# Designing a minibinder against a molybdopterin synthase subunit

The target was the molybdopterin synthase sulfur carrier subunit from Alphaproteobacteria.

Target sequence: MARVMFFGRLRDIAQCSERPVPFDGALSLDAFRRLVASGDDDLARALQAESTRVAVNATIAPRSVDLVIHPGDEVAFMPPFSGG

Starting binder sequence: MSAEVKKRAKKVANSLDVRKILNIYQKFEDGDEEQKKIYEEIFGPDLKKIKKAIIELLKIMGVDVDGMDEEFKKMSPSEIIFLLFDLLMEVESN

Predicted starting complex, target first:
């Protein structure tokens, strides 16, 4: 499973600062966002916002959609400060 | 950005301990007002290094950095760290 961390106002939306996210295989970052949000429309919208930054294994992710998330990865979601 | 500009910016990015910076960001986001004052003192050197990295990245990208010290005074530690994240995203995207 991946370790997901929520920063800033995302913690209030997710109602946690961190959660494990179980899955098998590999997912695109877009598919991973949907899995993390899992039926929570407010969280889904927040994670998909262009202004929300992502770090994977302590590297800030590019804008590209080619990034792939694997089990064991550490994924951080960071909203813009002033938009919070 | 050109390949040479990207190479210079990547060197700055690689000099940063992003795991440490993420942890500092979380502490500022989680802290109450008293804790934040303590964190500003404890992580003062780290925040200074972050500000220097922001200025260096902006210079490499051709941005005028005059007045950035005054802009930092108007920003919270969380805002400063997020600006670094935004610049690092630009480095990785190009």
């Amino acid at each position: 499973m991946a370790r997901v961390m929520f920063f800033g106002r995302l913690r209030d939306i997710a109602q946690c600062s961190e959660r494990p996210v179980p899955f098998d295989g590999a997912l695109s970052l877009d598919a991973f966002r949907r899995l993390v949000a899992s039926g929570d429309d407010d969280l889904a919208r927040a994670l998909q916002a262009e202004s929300t930054r992502v770090a994977v294994n302590a590297t800030i992710a590019p804008r590209s959609v080619d990034l792939v998330i694997h089990p064991g990865d550490e994924v951080a979601f960071m909203p813009p400060f002033s938009g919070g | 950005m050109s390949a040479e500009v990207k190479k210079r910016a990547k060197k700055v990015a690689n000099s940063l301990d992003v795991r440490k910076i993420l942890n500092i960001y979380q502490k500022f986001e989680d802290g109450d007002e008293e804790q934040k004052k303590i964190y500003e003192e404890i992580f003062g050197p780290d925040l200074k290094k972050i500000k220097k990295a922001i200025i260096e990245l902006l210079k490499i990208m051709g941005v005028d950095v005059d007045g950035m010290d005054e802009e930092f005074k108007k920003m919270s530690p969380s805002e400063i760290i997020f600006l670094l994240f935004d610049l690092l995203m630009e480095v990785e995207s190009n």

All structures and binding outcomes here were computed by a model, not measured.

## Variant 1

The takeaway for changing binder Leu22 to Pro was that predicted binding deteriorated. Leu22, in helix 2, had rested against the target's Phe7 and Met78, but the variant could not be placed reliably. Proline lacks a backbone amide hydrogen and may have distorted the helix.

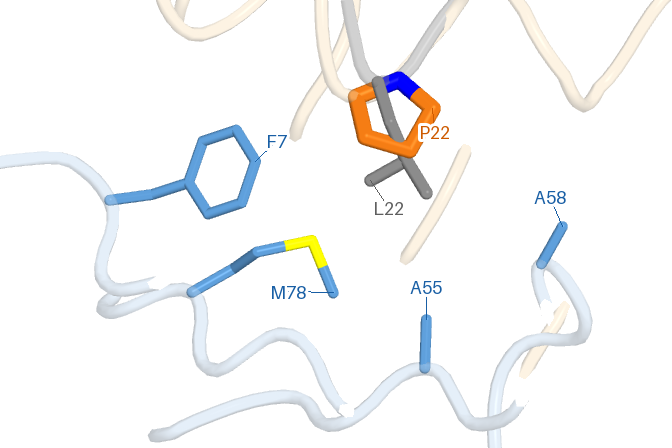
Leu22 to Pro, overlaid on the earlier pose near target Phe7 and Met78, with the old side chain gray, the new orange and target residues blue. Each close-up shows one of several predicted models, with close polar atoms joined by dashes; some don't hold up in repeat predictions, and the text doesn't count them.

## Variant 2

Judged against the running best, the Tyr25 to Leu variant's predicted hold was far firmer, and the change was kept. Both side chains met target Phe7 from helix 2. Nearby, binder Gln26 gained a hydrogen bond to target Glu18, Glu29 reached target Phe7, and Leu22 shifted from target Phe7 and Met78 to Ala58. The smaller leucine perhaps let the helix settle better.

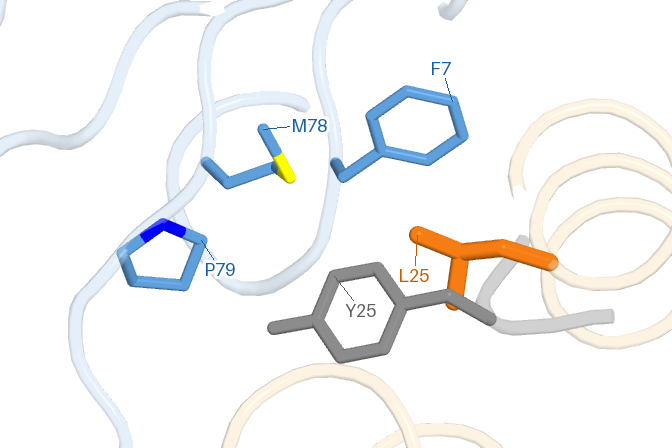
Tyr25 to Leu, with target Phe7, Met78 and Pro79.

## Variant 3

According to the model, combining Arg19 to Gly, Leu25 to Ala, Phe85 to Ala and Asp86 to Gly likely diminished binding greatly. Binder positions 19 and 86 lost their salt bridges to target Glu74 and Arg53, respectively, and position 85 lost target Ile60. Glycine also tends to destabilize helices, but no single change could be blamed.

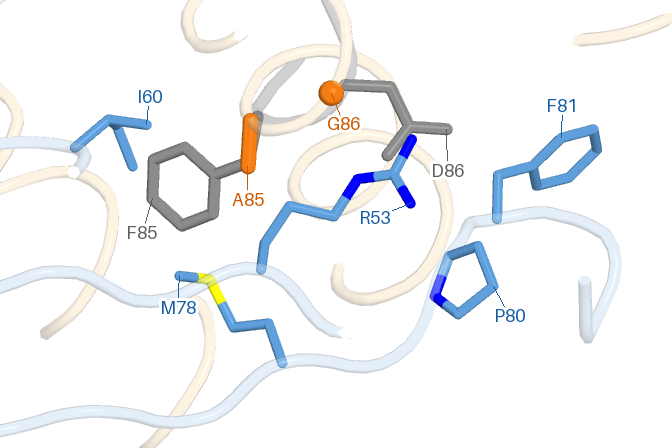
Asp86 to Gly and Phe85 to Ala, with target Arg53, Ile60, Met78 and Phe81.

## Variant 4

For the Leu83 to Thr variant, modelled binding probably deteriorated. Leucine, in helix 5, had lain against target Phe81, whereas threonine only grazed the ring, a plausible source of the loss.

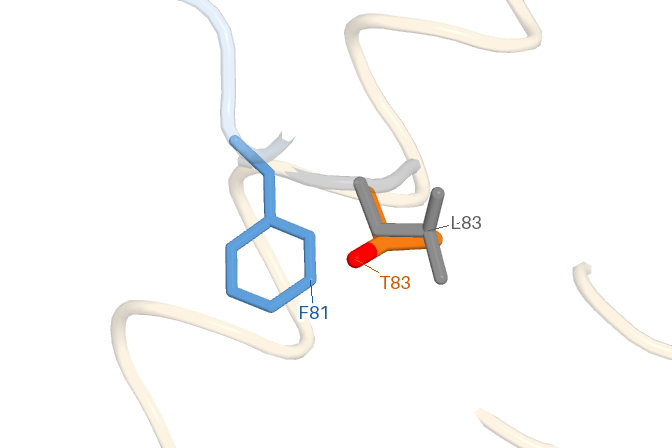
Leu83 to Thr, with target Phe81.

## Variant 5

With Leu83 to Ser, computed binding came out about equal to the running best, and leucine stayed. Serine preserved the contact with target Phe81, so a large hydrophobic side chain seemed unnecessary. Threonine's difficulty may have been its branching near the backbone rather than its polarity.

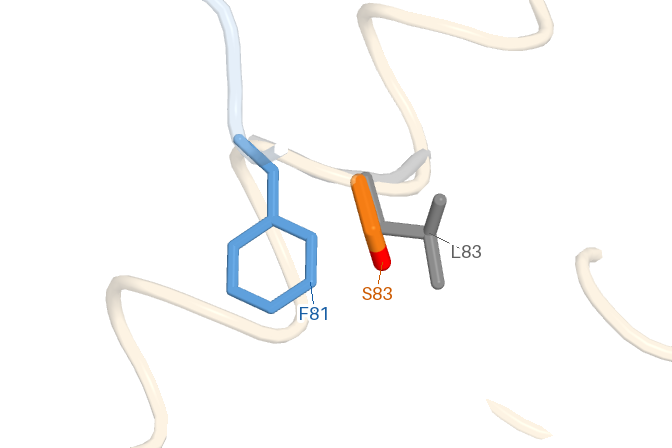
Leu83 to Ser, with target Phe81.

## Variant 6

For Gln26 to Leu, Asp30 to Gln, Glu79 to Met and Asp86 to Met, the takeaway was a steep fall in predicted binding. Binder position 26 lost hydrogen bonds to target Arg3 and Glu18, while positions 30 and 86 lost salt bridges to target Arg11 and Arg53. New contacts, including Gln30's hydrogen bonds to target Ser17 and Glu18, apparently could not compensate.

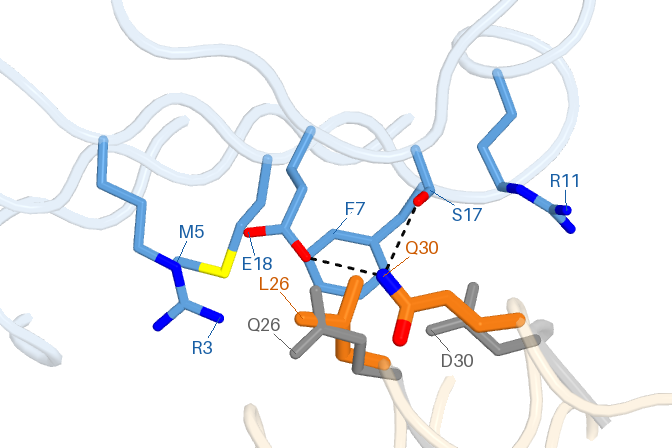
Gln26 to Leu and Asp30 to Gln, with target Arg3, Arg11, Ser17 and Glu18.

## Variant 7

Against the running best, Gln26 to Lys, Glu29 to Asp and Glu92 to Ala gave a firmer predicted hold, and all were carried forward. Salt bridges formed from binder Lys26, Asp29 and Glu90 to target Glu18, Arg11 and Arg63, respectively, and Ala92 settled against target Pro62. Better charge pairing was a plausible explanation, though no change was tested alone.

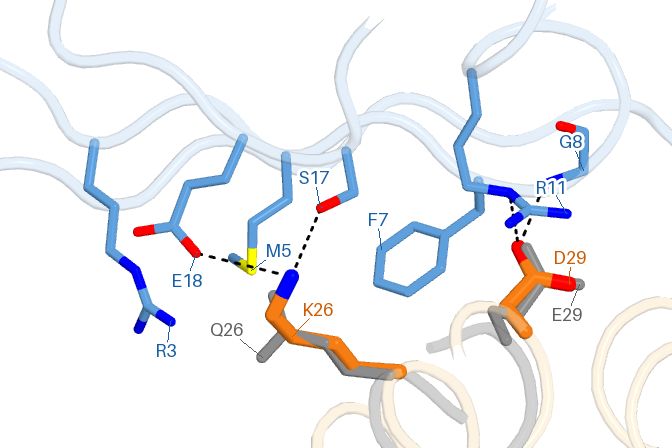
Glu29 to Asp and Gln26 to Lys, with target Phe7, Arg11 and Glu18.

## Variant 8

The model indicated that Asp30 to Ser, Phe85 to Gln, Leu88 to Asp and Met89 to Leu together likely diminished binding sharply. No dependable arrangement emerged. Binder residues 85, 88 and 89 had all covered target Ile60, so polar replacements at 85 and 88 may have spoiled a hydrophobic patch.

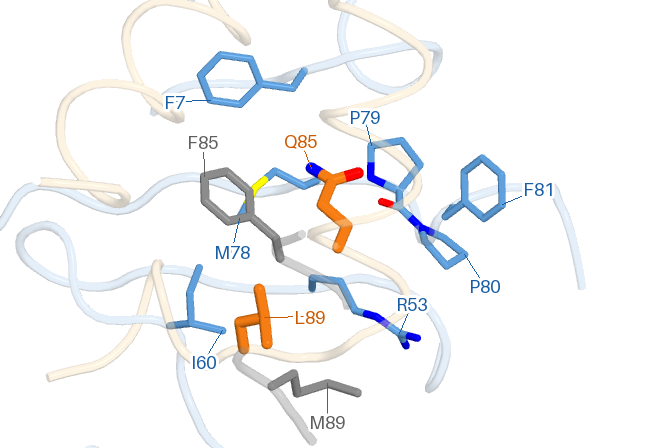
Met89 to Leu and Phe85 to Gln, overlaid on the earlier pose near target Arg53, Ile60 and Met78.

## Variant 9

For the variant with Glu4 to Ser, Asp30 to Glu, Ser78 to Met and Met89 to Val, modelled binding probably improved, making it the running best. Binder position 30 traded a salt bridge with target Arg11 for a hydrogen bond to Ser17. Val89 still met target Arg53 and Ile60, and binder Val18 now reached Ile60 too. The binder's Met78 only brushed target Gly8, and its Ser4 made no lasting contact. Credit could not be divided among the changes.

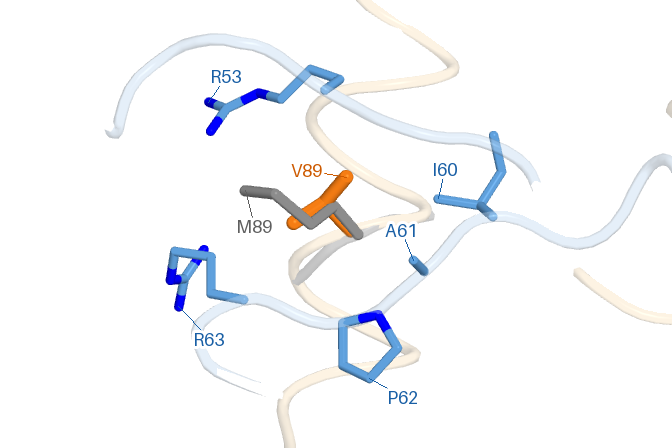
Met89 to Val, with target Arg53, Ile60 and Arg63.

## Variant 10

With Leu22 to Trp, Lys26 to Asp and Ser93 to Tyr, predicted binding came out far weaker than for the running best, and the binder's placement was uncertain. Tryptophan may have crowded target Phe7 and Ala58, while aspartate may have repelled target Glu18, the lysine's former partner.

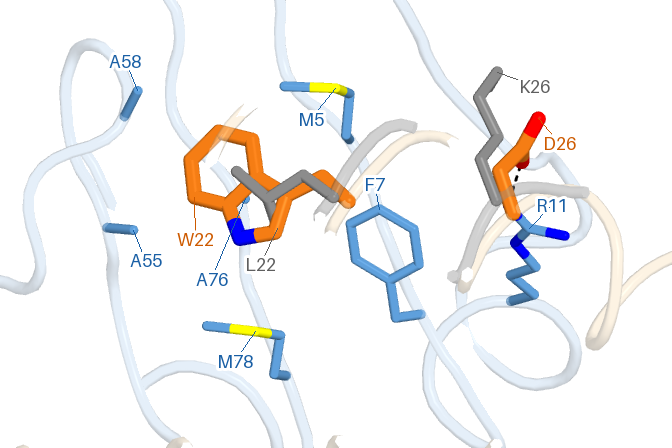
Leu22 to Trp and Lys26 to Asp, with target Phe7, Arg11 and Ala58.

## Variant 11

The takeaway for Leu22 to Glu was that computed binding deteriorated. Leucine had nestled against target Phe7 and Ala58, whereas glutamate only skimmed these and their nonpolar neighbors. That surface probably offered a charge little in return for shedding water.

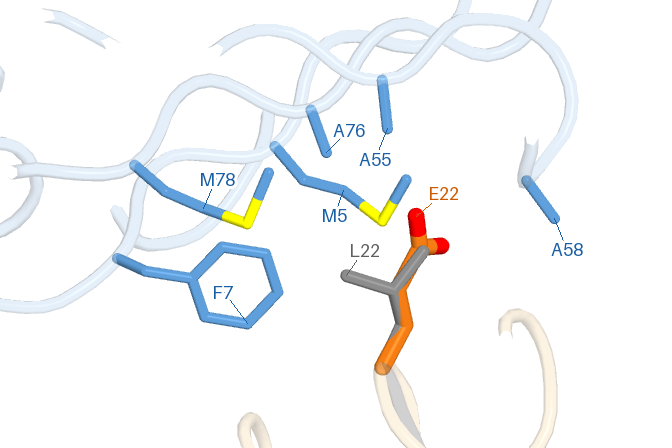
Leu22 to Glu, with target Met5, Phe7, Ala55, Ala58 and Ala76.

## Variant 12

Compared with the running best, the variant with Arg8 to Lys, Phe43 to Tyr, Phe82 to Met and Ala92 to Glu had a looser predicted hold. Binder position 82 kept target Pro79 and Phe81 but lost Phe7 and Met78. Glu92 still met target Pro62, and binder positions 8 and 43 had no stable target contacts. The cause was not isolated.

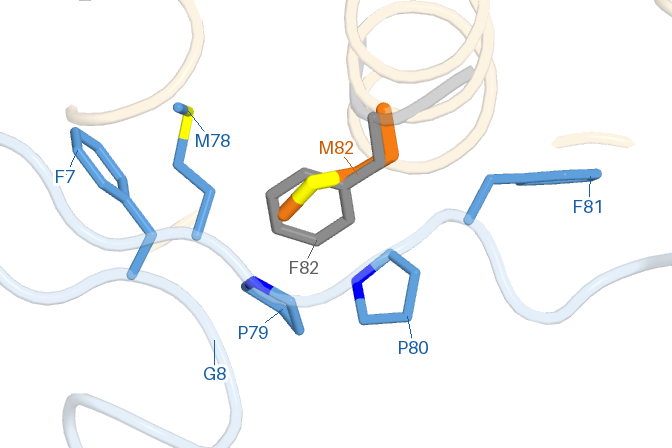
Phe82 to Met, with target Phe7, Met78, Pro79 and Phe81.

## Variant 13

From what the model said, Asp86 to Met likely diminished binding greatly, leaving no trustworthy placement. This helix 5 aspartate had formed a salt bridge with target Arg53 and a hydrogen bond to the backbone of target Phe81. Methionine could replace neither, which suggested that losing Asp86 also contributed to the declines in variants 3 and 6.

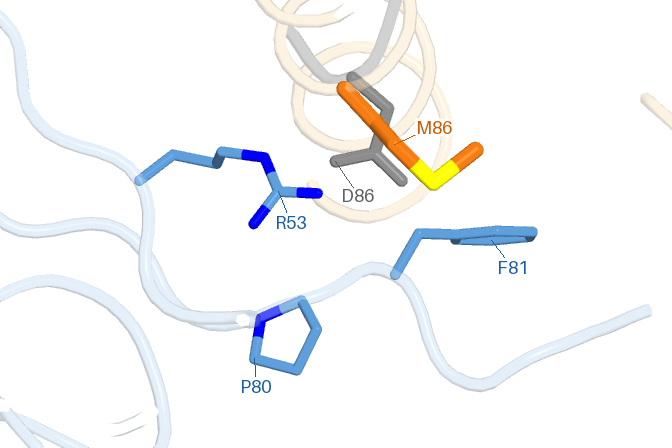
Asp86 to Met, with target Arg53, Pro80 and Phe81.

## Variant 14

For Lys36 to Arg, Asp46 to Glu and Phe82 to Leu, predicted binding probably persisted unchanged, and none was kept. The first two, in helix 3, never engaged the target consistently. Leu82 lost target Phe7 and Met78 just as methionine had, so those lost contacts alone did not explain variant 12.

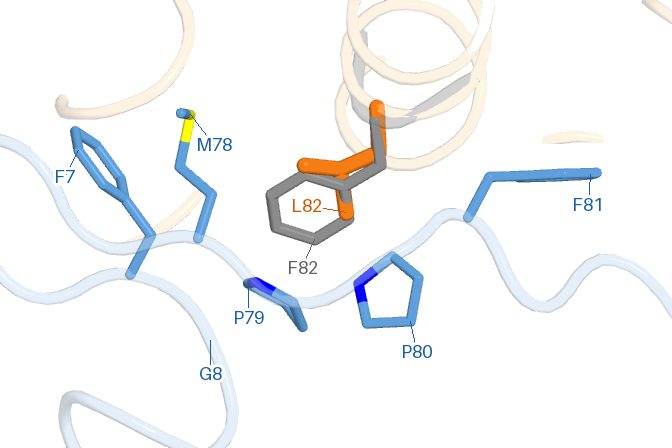
Phe82 to Leu, with target Phe7, Met78, Pro79 and Phe81.

## Variant 15

With Val18 to Tyr, Leu25 to Ile and Leu83 to Phe, modelled binding came out much weaker, with no reliable complex. The aromatic rings may have been too bulky where Val18 had met target Ala58 and Ile60 and Leu83 had met target Phe81. Isoleucine's branching might also have fitted poorly against target Phe7 and Met78.

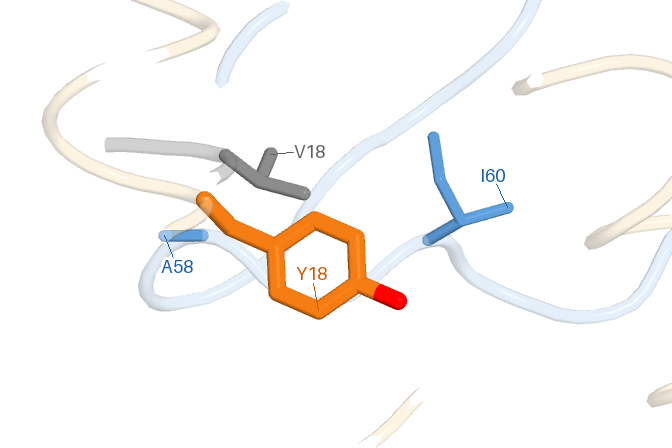
Val18 to Tyr, with target Ala58 and Ile60.

## Variant 16

The takeaway for Glu30 to Asp, Glu79 to Ala and Glu90 to Arg was poorer predicted binding. Asp30 regained the salt bridge to target Arg11 in place of the Ser17 contact, and Ala79 still met target Phe81. Reversing the charge at binder position 90 removed its salt bridge to target Arg63, one possible cause.

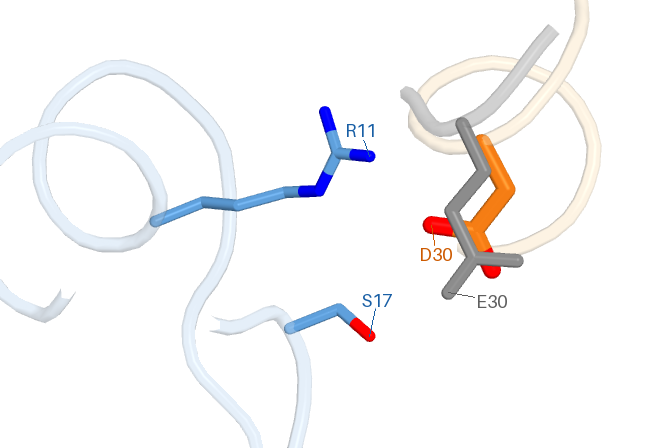
Glu30 to Asp, with target Arg11 and Ser17.

## Variant 17

Judged against the running best, Ser4 to Glu, Lys26 to Arg and Ala92 to Glu left the predicted hold neither firmer nor looser, and were not adopted. Arg26 hydrogen-bonded to the target backbone at Phe6 and Ser17, but lacked the salt bridge to target Glu18 and approached the target's positive Arg11. Gains and losses may have cancelled.

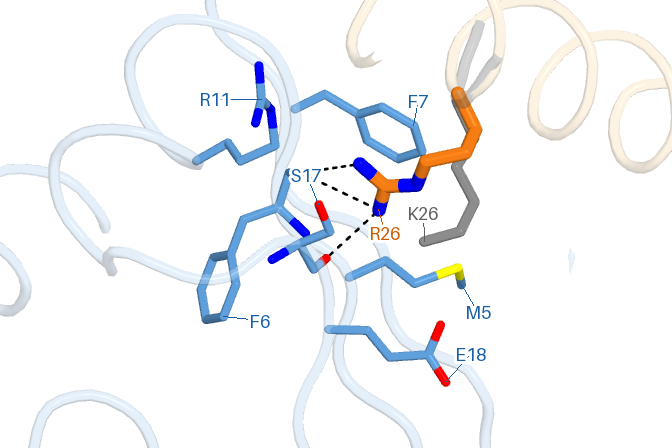
Lys26 to Arg, with target Phe6, Arg11, Ser17 and Glu18.

## Variant 18

By the model's account, Val18 to Ile likely had no effect on binding, and valine stayed. Isoleucine kept target Ala58 but lost Ile60, suggesting that the latter contact was dispensable at this helix 2 position.

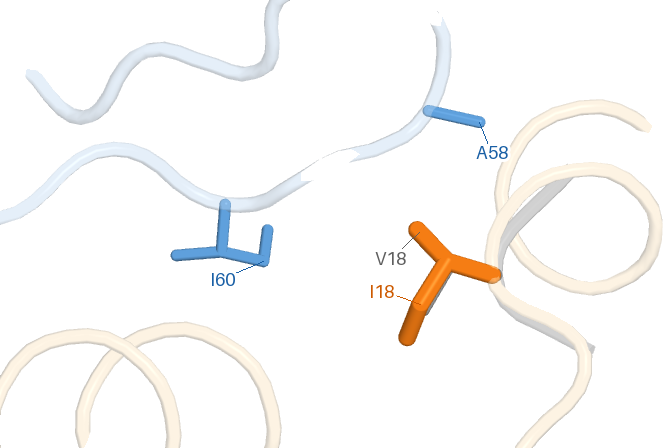
Val18 to Ile, with target Ala58 and Ile60.

## What the predictions favored

The overall best was variant 9, which also carried the changes from variants 2 and 7. It had a confidently modelled interface and was predicted to bind far better than the start.

Final binder sequence: MSASVKKRAKKVANSLDVRKILNILKKFDEGDEEQKKIYEEIFGPDLKKIKKAIIELLKIMGVDVDGMDEEFKKMSPMEIIFLLFDLLVEVASN

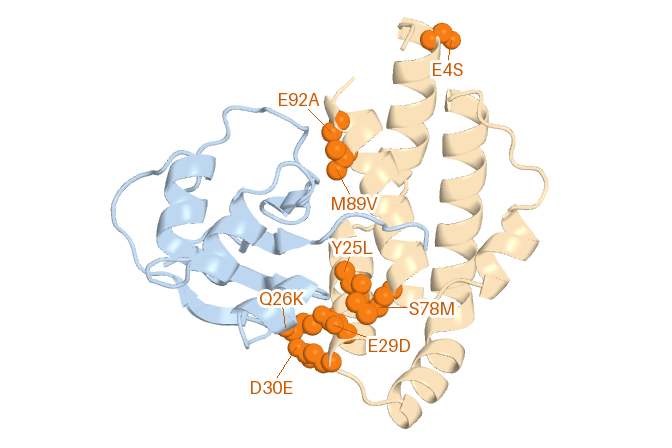
The final complex, with the target pale blue, the binder pale orange and side chains that differ from the start as orange spheres.

The predictions favored hydrophobic side chains on helices 2 and 5. Binder Leu22 and Leu25 covered target Phe7, and Tyr25 to Leu was the only large gain. Binder Phe85, Leu88 and Val89 gathered around target Ile60, while Phe82 and Leu83 met target Phe81. Those last two positions tolerated leucine and serine, respectively.

Around this core, the model favored complementary charges, most clearly binder Asp86 against target Arg53. Support for binder Arg19, Lys26 and Glu90, facing target Glu74, Glu18 and Arg63, came only from combined changes.

Single changes argued against proline or glutamate at binder position 22, threonine at 83 and methionine at 86. Less directly, the predictions discouraged polar residues over target Ile60, bulky aromatics at binder positions 18 and 22, and charge reversals at 26 and 90.